The starting design is a 67-residue minibinder that lays two helices against the sigma subunit of methylaspartate mutase from Actinomycetes. All structures and binding outcomes here come from computation; none has been measured.

Target: MTGTTGSGRGVLVLGVTASDAHSVANQLIAHRLRAEGYTVHNLGACTSIEEFARAVREHPETLAVVVGSLNGHAYDDLRPLPAARAAGELACPVVLGGNLSVGSHKDGGTEDRLRALGVDHVLTGLGDLVPLLHELERRAAAARAPRAG

Starting design: SMKFASPEALSAYIESLYPRVDELQAMLGEAEEEGASPERIQEIESRLERVVALNKALLDQEKAEAQ

On binder helix 1, Tyr18 and Val21 cover target Leu28 and Leu126. Around them, binder Glu15 forms a salt bridge with target Arg32, binder Asp22 hydrogen-bonds to the backbone of target Leu126, and binder Glu32 hydrogen-bonds to target His22. Helix 2 runs along target Val24, Leu28, His31 and Arg32. Each candidate is built on, and compared with, the best design so far, called the incumbent.

## Candidate 1: N55A

With N55A, computed binding goes up. Binder Asn55, on helix 2, rests against target Leu28, and alanine keeps that contact. A methyl group probably suits this nonpolar neighbor better than an amide, which must shed water to pack there. The candidate becomes the incumbent.

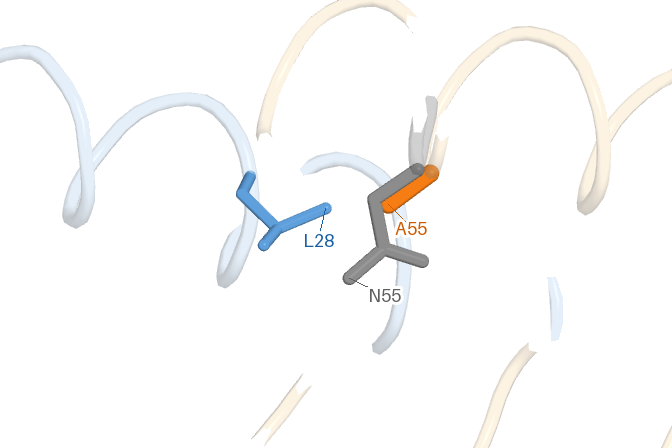
N55A beside target Leu28, with the old side chain in gray, the new one in orange and the target residue in blue. These views use one predicted model apiece and draw its polar contacts as dashes; the text goes by what most predictions agree on, which may be fewer bonds.

## Candidate 2: D60R

D60R is predicted to impair binding severely. Binder Asp60 hydrogen-bonds to target His31, whereas the arginine variant cannot be placed reliably. A long, positive side chain is plausibly a poor partner for that histidine. Asp60 stays.

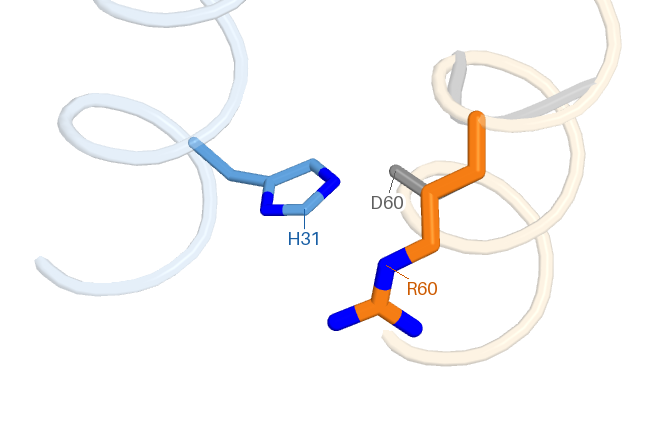
D60R laid onto the incumbent's pose, near target His31.

## Candidate 3: Y18F+E33V

Computed binding drops sharply with Y18F+E33V. Binder Phe18 still meets target Leu28, Arg32 and Leu126, but loses tyrosine's hydrogen bond to Arg32 and its contact with Gly127. Binder residue 33 leaves target Gly103 and only grazes Asn71. The missing hydroxyl is a likely cause, though neither substitution is isolated. Both are discarded.

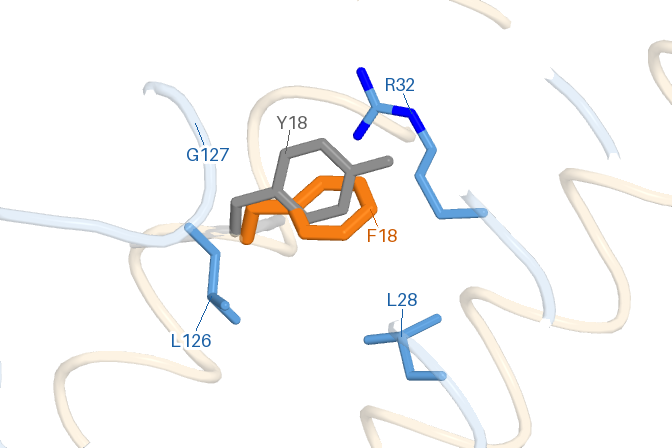
Y18F among target Leu28, Arg32, Leu126 and Gly127.

## Candidate 4: E33K+L59M

For E33K+L59M, computed binding goes down. Binder Lys33 gives up glutamate's contact with target Gly103. Binder Met59 keeps target His31 and Arg32 and also reaches Leu28, which binder Ala55 no longer touches. Methionine may merely displace existing packing, but the lysine could matter too. The incumbent stands.

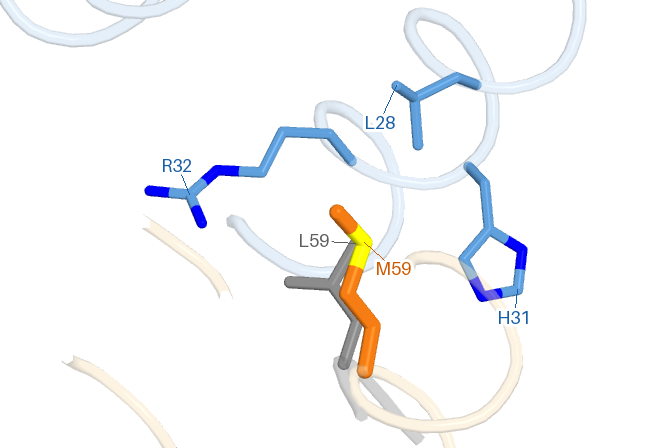
L59M with target Leu28, His31 and Arg32.

## Candidate 5: Q25N+K63A

Q25N+K63A is predicted to improve binding. The shorter amide of binder Asn25 stays against target Leu70 but lets go of Ala25. Binder residue 63 has no lasting target contact as either lysine or alanine. These contacts do not explain the gain, and both substitutions carry forward together.

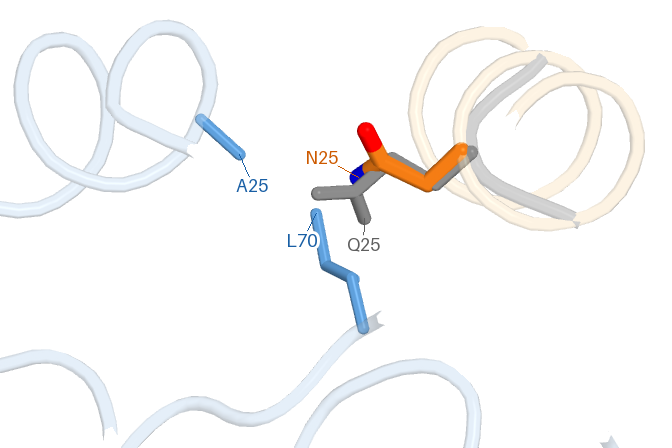
Q25N beside target Ala25 and Leu70.

## Candidate 6: D22N

D22N sends computed binding far down. Binder Asp22 lies against target Gly125 and Leu126, hydrogen-bonding to the latter's backbone; with asparagine, no dependable binding pose emerges. The side chains are similar in size, which suggests that the charged carboxylate matters, perhaps as a stronger acceptor for a backbone NH. Aspartate is retained.

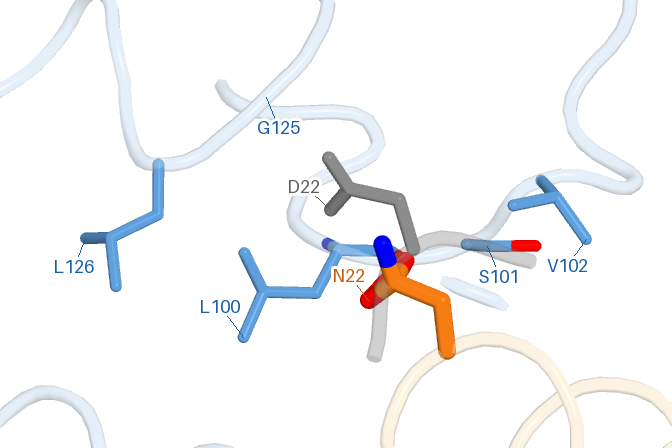
D22N near target Val102, Gly125 and Leu126.

## Candidate 7: P19D

A large fall in computed binding follows P19D. Neither residue makes sustained contact with the target from this helix 1 position, so the contacts offer no explanation. Proline might shape the helix next to binder Tyr18. The substitution is dropped.

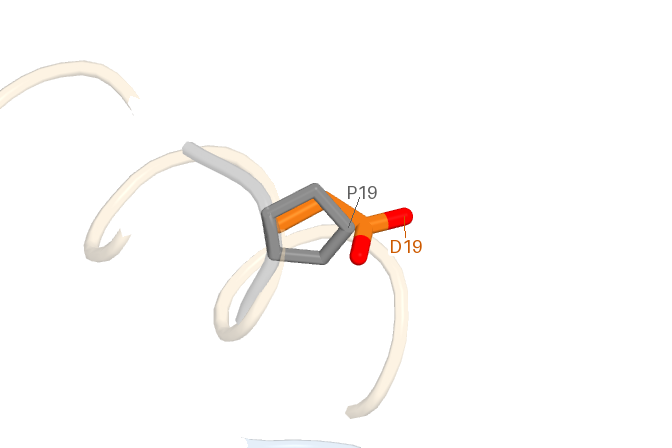
P19D, with no target residue close enough to draw.

## Candidate 8: E23R+E49Q+K56M

Computed binding rises with E23R+E49Q+K56M. Binder residue 23 remains without a steady partner, and Gln49 keeps the contact with target Val24. Binder Met56, like lysine, lies against target Leu28 and His31 and retains a backbone hydrogen bond with His31. Elsewhere, binder Glu32 and Glu33 lose their packing against target His22 and Val102, respectively.

Uncharged side chains may sit more comfortably beside the nonpolar target Val24 and Leu28, but no single substitution can be credited. All three enter the incumbent.

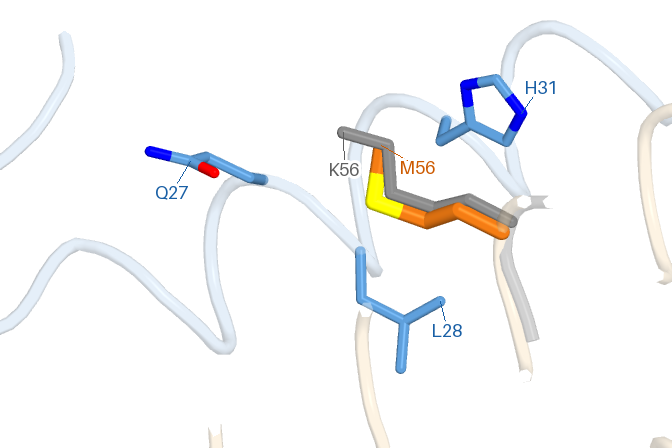
K56M with target Gln27, Leu28 and His31.

## Candidate 9: E32A+D60E

E32A+D60E is predicted to impair binding greatly. Binder Ala32 loses glutamate's hydrogen bond to target His22, and the longer Glu60 touches target His31 without aspartate's hydrogen bond. Binder Tyr18 also slips off target Gly127. Either lost bond could account for the decline, and the pair is set aside.

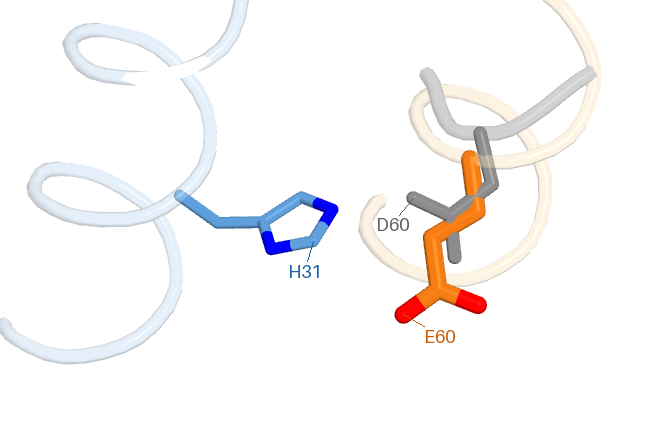
D60E beside target His31.

## Candidate 10: V52R

With V52R, computed binding goes down steeply. Binder Val52 nestles against target Val24 and Leu28, while the variant has no trustworthy placement. This hydrophobic patch probably cannot accommodate arginine's bulk and charge. Valine stays.

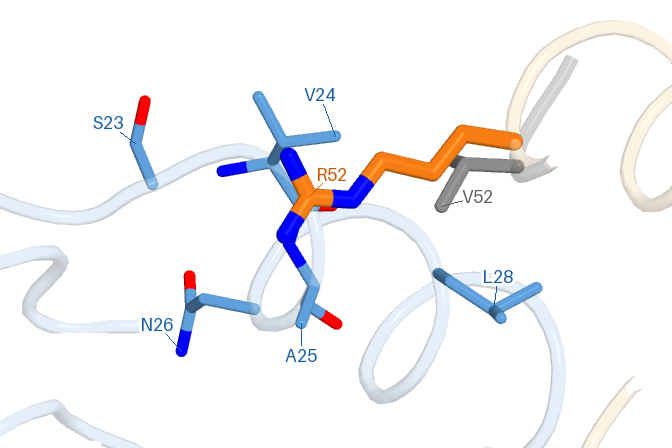
V52R laid onto the incumbent's pose, near target Val24, Ala25 and Leu28.

## Candidate 11: E33I+M56L+E62T

E33I+M56L+E62T lowers computed binding by a wide margin. In the incumbent, Glu33 just brushes target Val102 and His105, Met56 engages target Leu28 and His31, and Glu62 has no stable target contact. The variant's pose is too uncertain to read. Branched leucine may fit less well than flexible methionine, but the effects cannot be separated. None is kept.

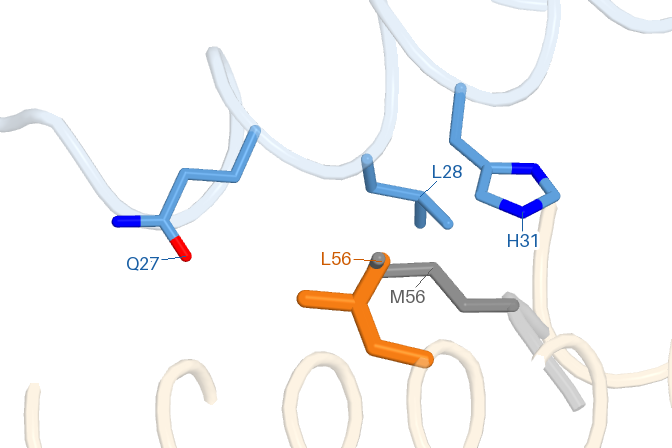
M56L with target Gln27, Leu28 and His31.

## Candidate 12: E15D+L28I+E32D

E15D+L28I+E32D is predicted to impair binding heavily. Binder Asp15 scarcely reaches target Arg32, so the salt bridge goes. Binder Asp32 trades the hydrogen bond to target His22 for a glancing contact with Asn71. Binder Ile28 still touches target His22, as leucine does. The aspartates appear too short to reach their partners, despite keeping the charge. The incumbent holds.

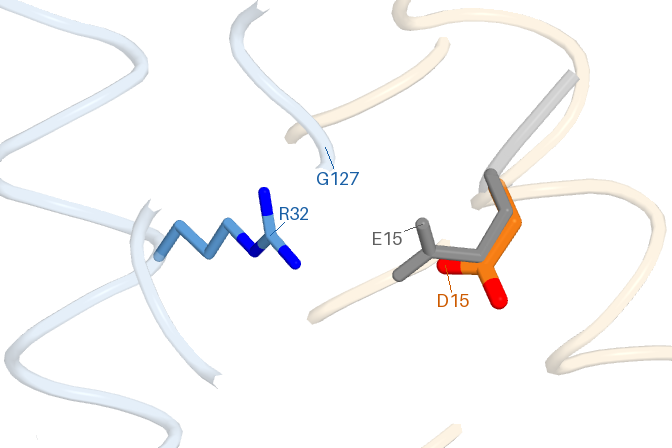
E15D near target Arg32 and Gly127.

## Candidate 13: M56T+E62Y

Computed binding is far lower with M56T+E62Y. Binder Thr56 still touches target His31, but loses both the backbone hydrogen bond and the contact with target Leu28. Binder residue 62 remains unengaged. Threonine's short reach and weak helix preference are plausible causes, although Tyr62 may contribute. Neither carries forward.

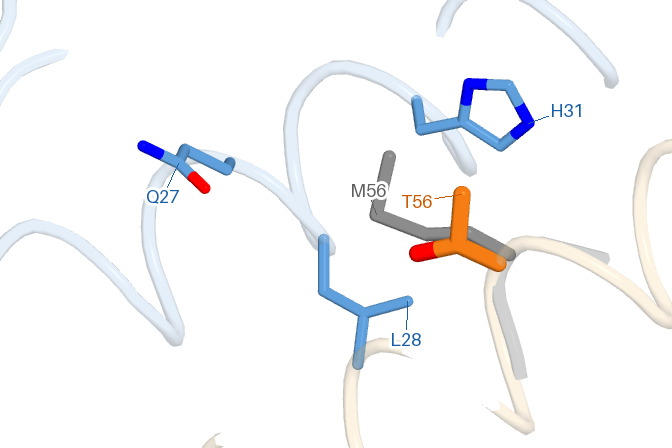
M56T with target Gln27, Leu28 and His31.

## Candidate 14: D22W

D22W brings computed binding down sharply. Binder Trp22 leans on target Ile29 and Leu126, giving up aspartate's backbone hydrogen bond and Gly125 contact. Binder Tyr18 and Val21 also lose target Gly127 and Leu126, respectively. The bulky ring seems to disturb its neighbors without making up for the polar bond, and it is not retained.

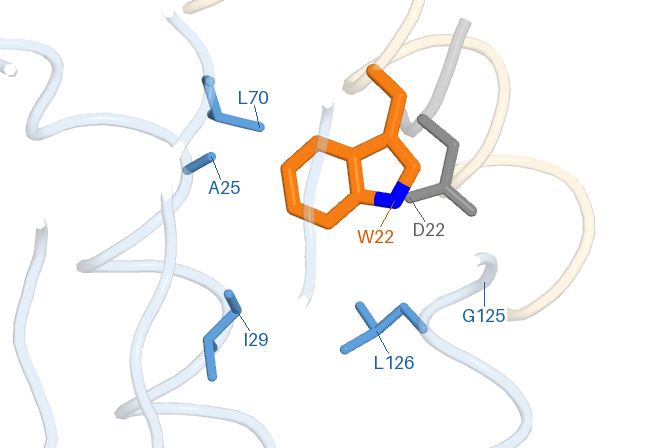
D22W among target Ile29, Gly125 and Leu126.

## Candidate 15: D22E+A26V

D22E+A26V is predicted to impair binding severely. The incumbent's Asp22 engages target Gly125 and Leu126, and its Ala26 touches target Val102; the variant cannot be positioned with confidence. Glutamate may overshoot the backbone partner, or valine may crowd its site. Both are dropped.

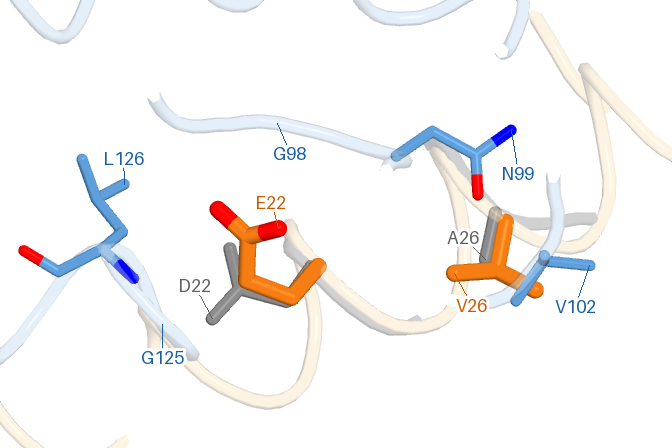
D22E+A26V laid onto the incumbent's pose, near target Val102, Gly125 and Leu126.

## Candidate 16: Y18F+D22N

For Y18F+D22N, computed binding goes far down. The binder loses the hydroxyl of Tyr18, a hydrogen-bond partner of target Arg32, along with the carboxylate facing target Leu126, and no reliable pose results. D22N alone already causes a large predicted loss, so this says little about Phe18. The incumbent is unchanged.

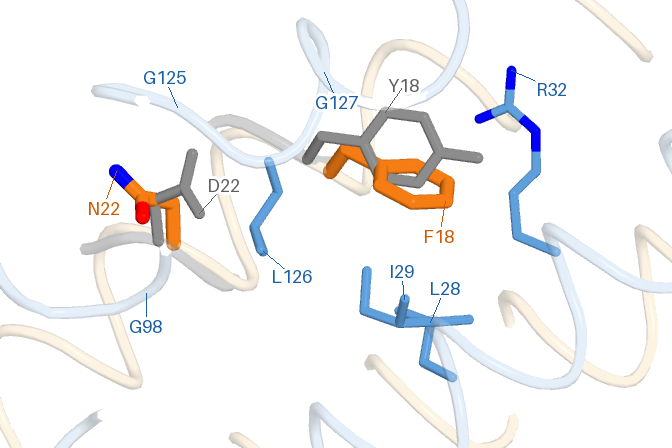
Y18F+D22N with target Leu28, Arg32, Gly125, Leu126 and Gly127.

## Candidate 17: D22N+A26G+L59R

Computed binding falls steeply with D22N+A26G+L59R. Binder Asn22 loses the backbone hydrogen bond and only skims target Leu126 and nearby residues. Binder Gly26 leaves target Val102 and grazes Asn99. Binder Arg59 keeps target His31, but replaces leucine's packing on target Arg32 with a nearby positive charge.

Binder Tyr18 and Ala55 also lose target Gly127 and Leu28, respectively, and binder Met56 loses its backbone hydrogen bond. Charge repulsion and glycine's flexibility may add to the cost of D22N. The candidate is discarded.

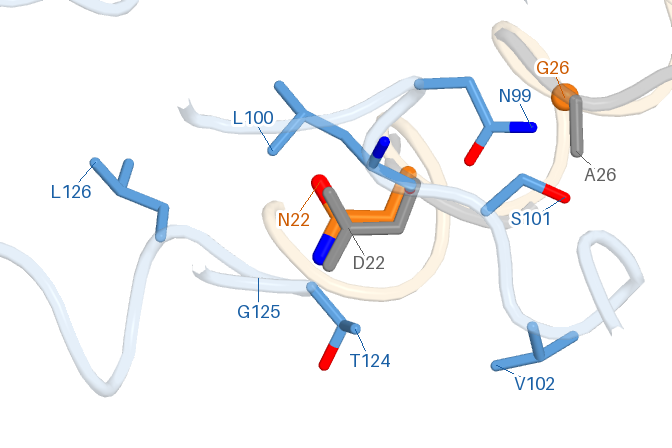
D22N+A26G near target Asn99, Val102, Gly125 and Leu126.

## The resulting design

Candidate 8 is the overall best, carrying E23R+Q25N+E49Q+N55A+K56M+K63A. Its computed binding is far above that of the starting design, and its interface is predicted with confidence.

Final design: SMKFASPEALSAYIESLYPRVDRLNAMLGEAEEEGASPERIQEIESRLQRVVALAMALLDQEAAEAQ

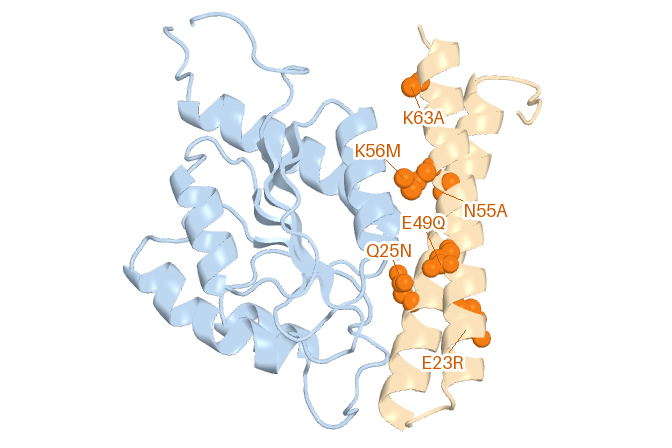
The final complex, with the target in pale blue, the binder in pale orange and side chains that differ from the start as orange spheres.

## What this target wants

The predictions favor uncharged packing over target Val24, Leu28 and Leu126, supplied by binder Tyr18, Val21, Leu48, Val52, Ala55 and Met56. Only the gain from the small Ala55 is isolated; binder Asn25, Gln49 and Met56 are supported as parts of combinations.

Around that core, they favor polar groups of matching length and charge. The clearest case is binder Asp22 against the backbone of target Leu126. Binder Glu15 and Tyr18 pair with target Arg32, binder Glu32 with target His22, and binder Asp60 with target His31, though most evidence for these comes from combined substitutions.

In the binder, the predictions disfavor arginine at 52 or 60, asparagine or tryptophan at 22, and aspartate in place of Pro19. Less directly, they argue against changing the length of the interface acids, removing the Tyr18 hydroxyl, branching at 56 or placing a positive charge at 59.